Designing a minibinder for a Steinernema SCP domain protein

The target is an SCP domain-containing protein from the nematode Steinernema, possibly just one domain of the full protein.

Target sequence: MGNSKSTPPKETSGDVTPDVNLEQYRLQHLKDSNDCRKKHGAEPLSLDNHLNKFAQEWAENLAKLNVMKHRLNNKYGENIAAGYPLSNVNAVKMWYDEVQKYNYQSATFAAGTGHFTQLVWKDSKRVGVGIAKASSGMYFIVANYDPAGNVMGHFAANVAKP

The starting binder has 81 residues: QGNAPVKISINKYRLTEDDGPDNEGYGVKVPKETKKASPELIREVISLLEKMDLPQEAEKRRVERMIKELKKALKKAEKRQ

The two are predicted to dock like this:
């Protein structure tokens, strides 16, 4: 097995979101995610430093370009939110609110449910979170999950009723 | 009314267990309350939607319909000002 060393680039102390304490944001995001997962019998996620840097790099890119795009060549699961003002952007709540639309009998992807299903995906074990502010004032939040969720054919085993 | 927050999100799903862009789809969500946001924020959401690169044709068409509805809401809001 090849060992891809690379100490990831040192997490920068730059001012991409000077009004956001990144460590506190990540911990609150994790707690909110795990509260939702507990409702659905999924084991808690852990924050992962590599995924944190991975998500943060993408959040900064989205904010710089002011676009909503999934990261290319990305093997991880990915939920992205953007919004304004930050006080009204609760990404985990926005994603979990899709639980109301999910059909457990069909147990498949449907429009308006995929953020929720990734959030509570049983097989996902680690998460990384990034947040950045665009010059427009919009905040971009990226969450990456490993293993990835939302795999067709695997919803019944991975998304349980609360 | 003109002070509603805006929110938009996208998620990724896989069509098969294989990785790669040919096996992925994106789900896009824009809450319906966005039509009640300020014209400036509606324009920002339209801009974000117009810049999306969506691999599945069904999602492209759904987003095109969202944009059309938001443009109608924007035009109406600007006329009342």
């Amino acid at each position: 097995m090849g060992n891809s060393k690379s100490t990831p680039p040192k997490e920068t102390s730059g001012d991409v979101t000077p009004d956001v304490n990144l460590e506190q944001y990540r911990l609150q995001h994790l707690k909110d995610s795990n509260d939702c997962r507990k409702k659905h019998g999924a084991e808690p996620l852990s924050l992962d430093n590599h995924l944190n840097k991975f998500a943060q790099e993408w959040a900064e890119n989205l904010a710089k370009l002011n676009v909503m795009k999934h990261r290319l060549n990305n093997k991880y699961g990915e939920n992205i939110a953007a919004g304004y003002p930050l006080s009204n952007v609760n990404a985990v709540k926005m994603w979990y609110d899709e639980v109301q639309k999910y059909n457990y009998q069909s147990a498949t992807f449907a429009a308006g449910t995929g953020h929720f299903t990734q959030l509570v995906w049983k097989d996902s074990k680690r998460v990384g979170v990034g947040i950045a502010k665009a010059s427009s004032g919009m905040y971009f939040i990226v969450a990456n999950y490993d293993p990835a969720g939302n795999v067709m054919g695997h919803f019944a085993a991975n998304v349980a009723k609360p | 009314q003109g002070n509603a927050p805006v929110k938009i999100s996208i998620n990724k799903y896989r069509l098969t267990e294989d990785d790669g862009p040919d096996n992925e789809g994106y789900g896009v969500k824009v809450p319906k309350e966005t039509k009640k946001a300020s014209p400036e924020l509606i324009r920002e959401v339209i801009s974000l939607l117009e810049k999306m690169d969506l691999p599945q044709e069904a999602e492209k068409r759904r987003v095109e319909r969202m944009i059309k509805e938001l443009k109608k809401a924007l035009k109406k809001a600007e006329k009342r000002q």

The site centres on the target's strand from E78 to Y84, flanked by loops and helices. The binder's first strand pairs with it backbone to backbone, while the binder's second strand and second helix touch the surrounding surface.

All structures and binding changes here are computed predictions, and none has been confirmed by measurement. Each candidate mutates the baseline, the best binder so far, and is compared with it.

1. Binder G27, in the second strand, only grazes target F109 and H115. What does G27S do? Result: It is a better predicted binder and becomes the baseline. S27 rests against F109, and binder N11 gains hydrogen bonds to target N79, G114 and N150. Serine probably adds contact while steadying the strand more than flexible glycine can.

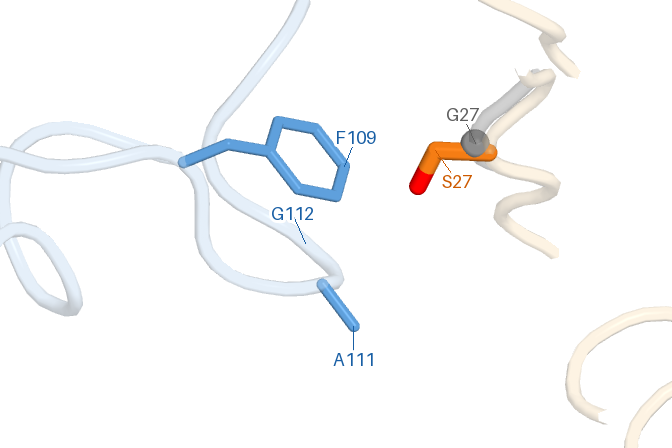
G27S near target F109, A111 and G112, with the old side chain gray, the new one orange and target residues blue. Each close-up shows one of several predicted models, with close polar atoms joined by dashes; a bond that most other predictions lack is treated as absent in the text.

2. Binder K7 touches target N88 and M94, I8 touches M68 and A82, I10 lies against M68, K69, H70 and I80, and M52 meets M68. How does K7S/I8M/I10R/M52R fare? Result: This is a far poorer predicted binder, with no reliable placement on the target. Putting arginines beside greasy M68 and I80 may be costly, though no mutation is tested alone.

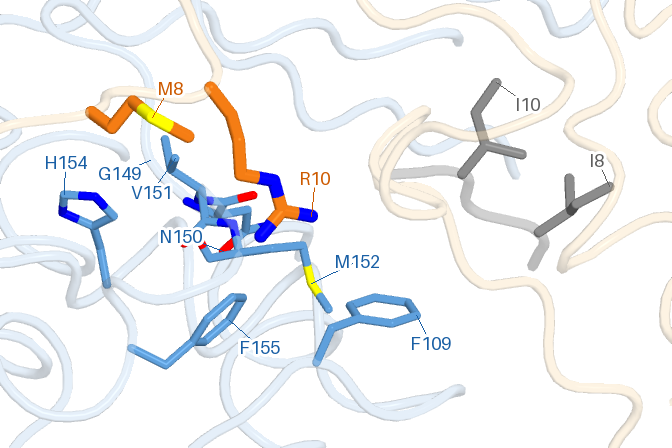
I10R and I8M overlaid on the baseline's pose, with target F109, N150, V151 and M152.

3. Binder I8 contacts target M68 and A82, and K29 contacts M94 and E98. In the second helix, L41 meets target Y84, while S47 has no steady partner. What comes of I8L/K29N/L41M/S47N? Result: The candidate is a better predicted binder, and all four mutations carry forward. L8 and M41 keep their partners, N29 hydrogen-bonds to E98, and N47 brushes target N66. These modest changes do not single out a cause.

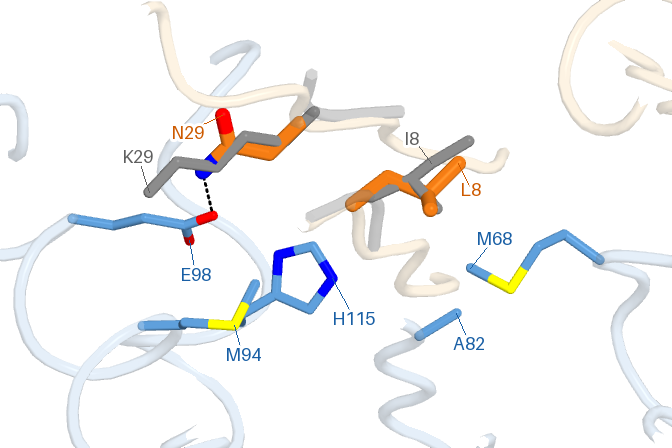
I8L and K29N with target M68, A82, M94, E98 and H115.

4. Binder N11 sits against target G114 and H115, and its side chain hydrogen-bonds to E78, N79, G114 and N150. What happens with N11V? Result: Valine gives a better predicted binder and joins the baseline. The side-chain hydrogen bonds vanish, but the packing remains, as do backbone bonds to target H70 and H115. Branched, nonpolar valine favors strands and may fill this spot without the cost of stripping water from an amide.

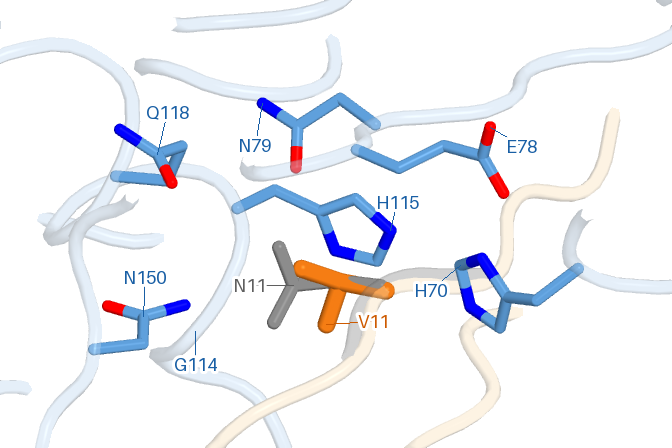
N11V among target H70, E78, N79, G114, H115 and N150.

5. Binder S9 touches target A81 and hydrogen-bonds to H115. How does the target receive S9D? Result: The variant is a much poorer predicted binder. D9 keeps those contacts and reaches target M94 and W95, but lies close to E98. Repulsion between the acids, plus burial of a charge among nonpolar groups, is the likely reason.

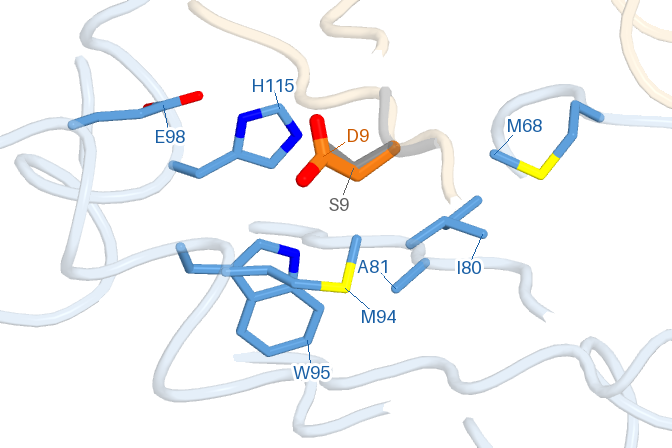
S9D with target A81, M94, W95, E98 and H115.

6. Binder Y13 rests on target F109 and N150, and Y26 on H70. In the second helix, E44 contacts target N66 and M138, while L48 nestles among N66, V67, M68, M138 and F140. What does Y13K/Y26Q/E44S/L48F do? Result: A far poorer predicted binder emerges, with no dependable bound arrangement. Losing the tyrosine rings or crowding position 48 could each be responsible.

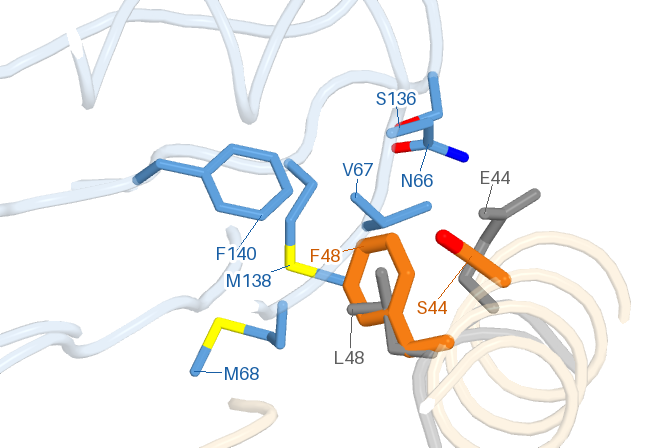
L48F and E44S with target N66, V67, M68, M138 and F140.

7. Binder E44 hydrogen-bonds to target N66 and touches M138. What about E44I? Result: This is a better predicted binder and the new baseline. I44 keeps M138 but gives up the hydrogen bond, and binder L8 and L48 lose some packing. The contacts do not explain the gain, though a nonpolar side chain may suit methionine better than an acid does.

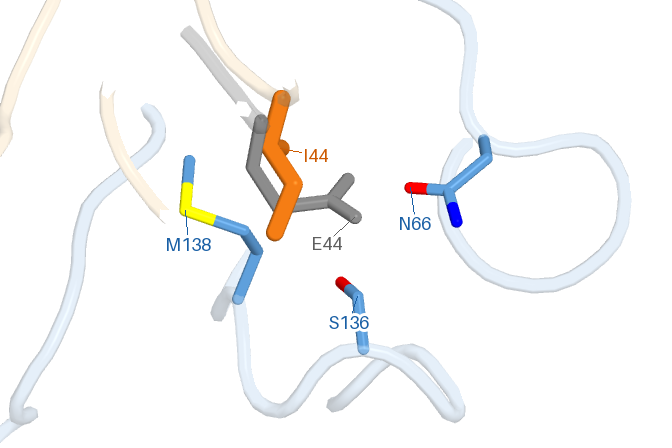
E44I beside target N66, S136 and M138.

8. Binder K7 touches target M94, and K12 runs past H70 and N74 to pair its backbone with E78. Binder E24 grazes target N74, and Y26 leans on H70. How does K7I/K12R/E24F/Y26R compare? Result: It is a poorer predicted binder. I7 adds target V89, R26 keeps H70, and F24 finds no lasting partner. R12 loses the backbone pairing with E78, a plausible but unisolated cause.

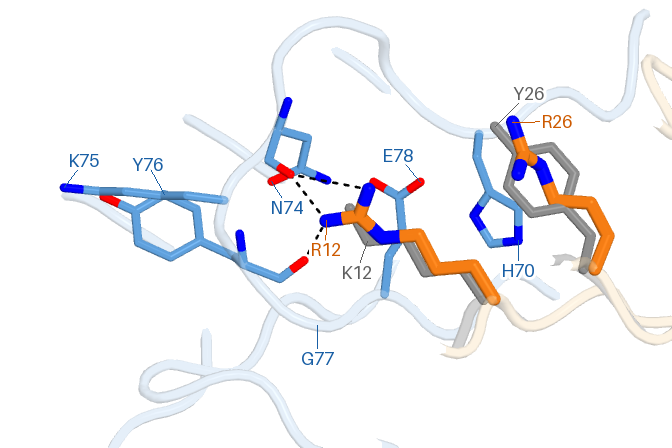
K12R and Y26R with target H70 and the stretch from N74 to E78.

9. Binder Y13, in the first strand, lies on target F109 and N150. What follows from Y13V? Result: Valine here makes a poorer predicted binder. V13 touches the same partners, but presumably covers them less fully than a broad aromatic ring.

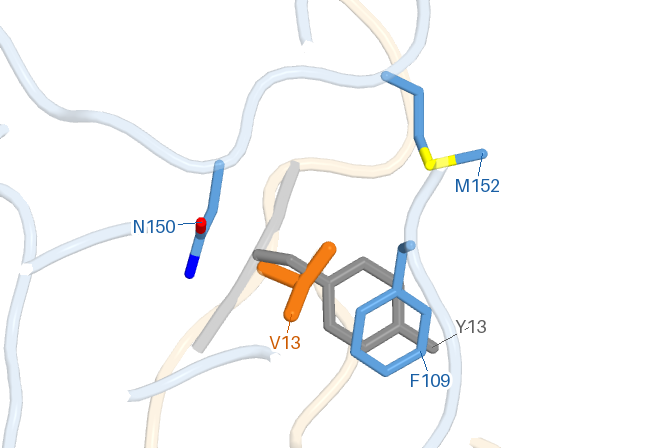
Y13V with target F109, N150 and M152.

10. Binder V11 sits against target G114 and H115. What does the reversal V11N do, now that I44 is present? Result: The candidate is a much poorer predicted binder. Asparagine recovers its hydrogen bonds to target E78, N79, G114 and N150, which apparently fail to repay the cost of burying a polar group.

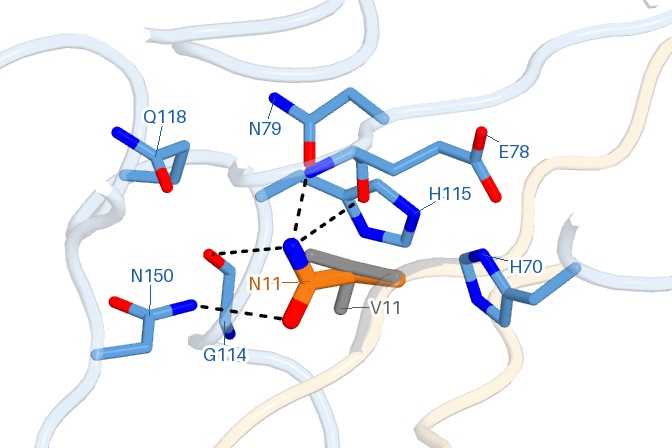
V11N among target H70, E78, N79, G114, H115 and N150.

11. Binder V11 also holds target H70 and H115 through its backbone. How does the smaller, polar side chain of V11S fare? Result: Serine yields a far poorer predicted binder. It keeps valine's contacts and adds a hydrogen bond to the H115 backbone. As with asparagine, hydrogen bonding seems a weak substitute for nonpolar bulk.

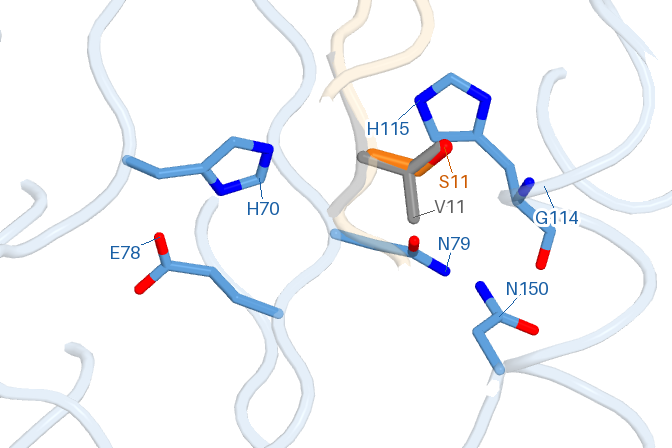
V11S with target H70, N79, G114 and H115.

12. Binder S9 contacts target A81 and H115, while L15, in a loop, skims M152. What does S9M/L15Y bring? Result: The pair makes a better predicted binder, and both enter the baseline. M9 gives up A81 and the H115 hydrogen bond but spreads across target M94, W95, E98 and H115. Y15 still only skims M152, though binder Y13 now touches it. Methionine's long, uncharged chain plausibly fits where aspartate did not, but the credit cannot be divided.

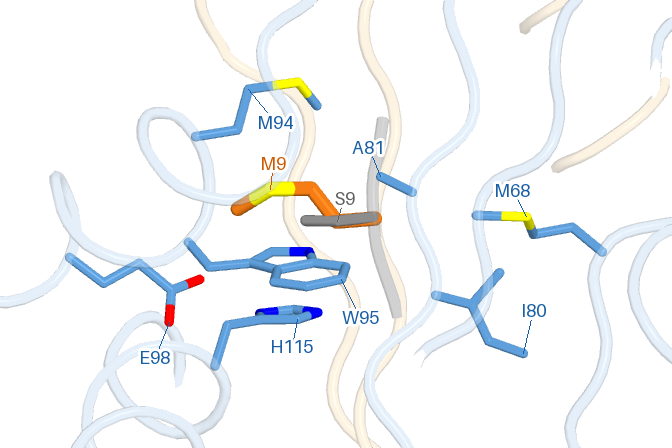
S9M with target A81, M94, W95, E98 and H115.

13. Binder P5 touches target N88, L8 contacts M68 and A82, Y13 covers F109, N150 and M152, and L48 meets N66, V67, M68 and F140. What happens with P5D/L8R/Y13Q/L48F? Result: This is a much poorer predicted binder, and its position on the target is uncertain. Charge beside M68, the missing ring at 13 and extra bulk at 48 are all suspects.

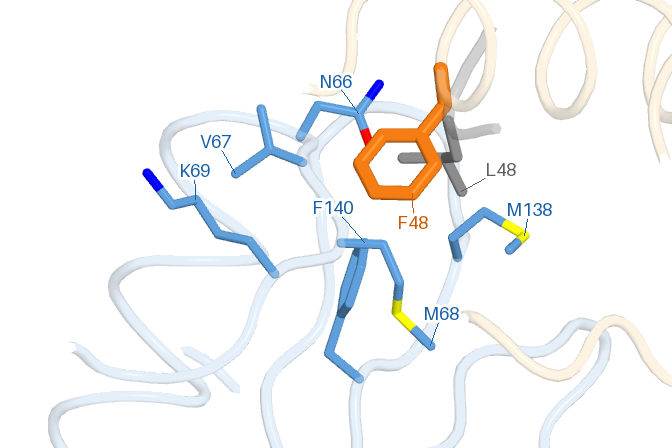
L48F overlaid on the baseline's pose, with target N66, V67, M68, M138 and F140.

14. Binder K7 lies on target M94, and V11 on G114 and H115. How does K7D/V11A turn out? Result: It is a far poorer predicted binder. Both new residues keep their partners, while binder M9 loses target E98. Alanine may underfill valine's space, and aspartate may be unwelcome beside M94, but their effects are not separated.

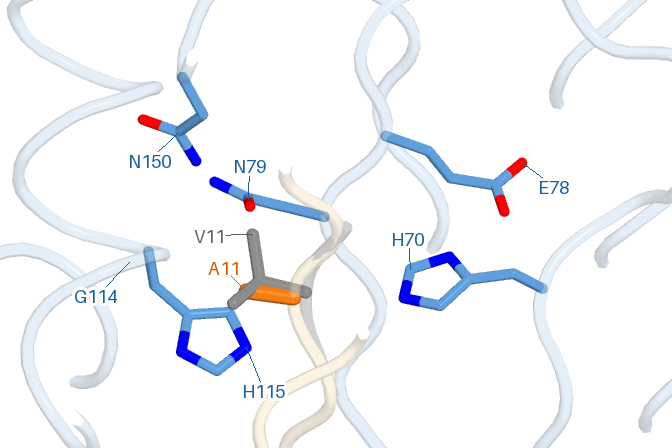
V11A with target H70, N79, G114 and H115.

15. Binder K7 rests on target M94 near the start of the first strand. What does K7Y alone do? Result: The variant is about as good a predicted binder as the baseline, which stays in place. Y7 pairs with the target's A82 backbone and touches G83, Y84 and M138, while binder V6 leaves Y84 for A81 and M94. This end of the strand appears to shift, trading one set of contacts for a comparable one.

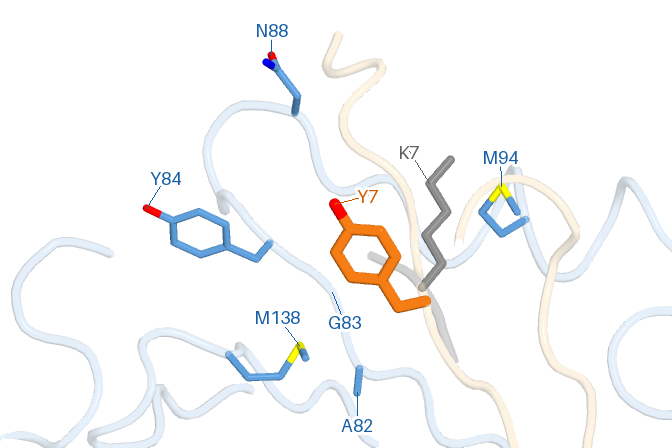
K7Y with target A82, G83, Y84, M94 and M138.

16. Binder L8 contacts target M68 and A82. Binder R14 touches target K75 and V151, hydrogen-bonds to the K75 backbone, and pairs with N150 and M152. What does L8M/R14D do? Result: The outcome is a much poorer predicted binder. M8 keeps leucine's contacts, whereas D14 retains only the backbone pairing. Losing arginine's reach is the likelier cause, although it is not tested alone.

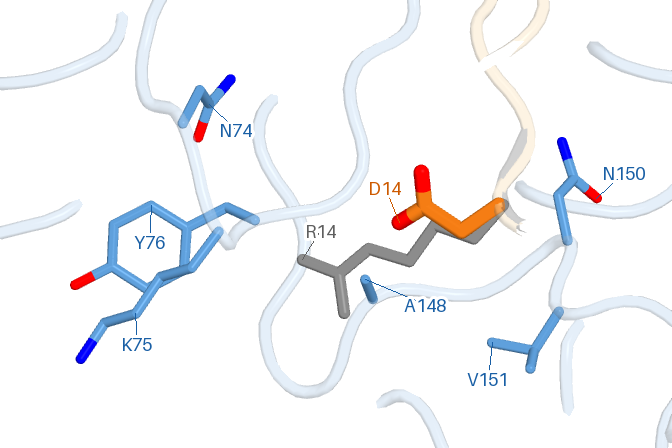
R14D with target K75, N150 and V151.

The best design is candidate 12, a far better predicted binder than the start, with a confidently modelled interface. It carries I8L/S9M/N11V/L15Y/G27S/K29N/L41M/E44I/S47N.

Final sequence: QGNAPVKLMIVKYRYTEDDGPDNEGYSVNVPKETKKASPEMIRIVINLLEKMDLPQEAEKRRVERMIKELKKALKKAEKRQ

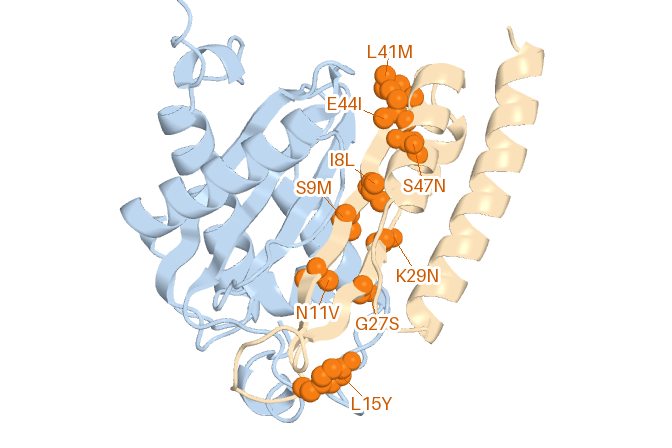
The final complex, with the target pale blue, the binder pale orange and side chains that differ from the start as orange spheres.

The predictions favor a binder strand, positions 6 to 14, whose backbone pairs with target Y84, A82, I80, E78, N150 and M152. The clearest side-chain preferences are valine at 11, against target G114 and H115, and tyrosine over valine at 13, against F109. Away from that strand, they favor serine over glycine at 27 and isoleucine over glutamate at 44, beside target M138.

With less certainty, because these mutations came in groups, they favor methionine at 9 against target M94 and W95, aliphatic residues at 8, 10 and 48 around M68, lysine at 12, and arginine at 14 reaching K75. Position 7 accepts lysine or tyrosine.

The predictions argue against an acid at 9, near target E98, and against asparagine or serine at 11, even though these add hydrogen bonds. Arginine around M68, phenylalanine at 48 and aspartate at 14 also merit caution, as each appears only in combinations that are much poorer predicted binders.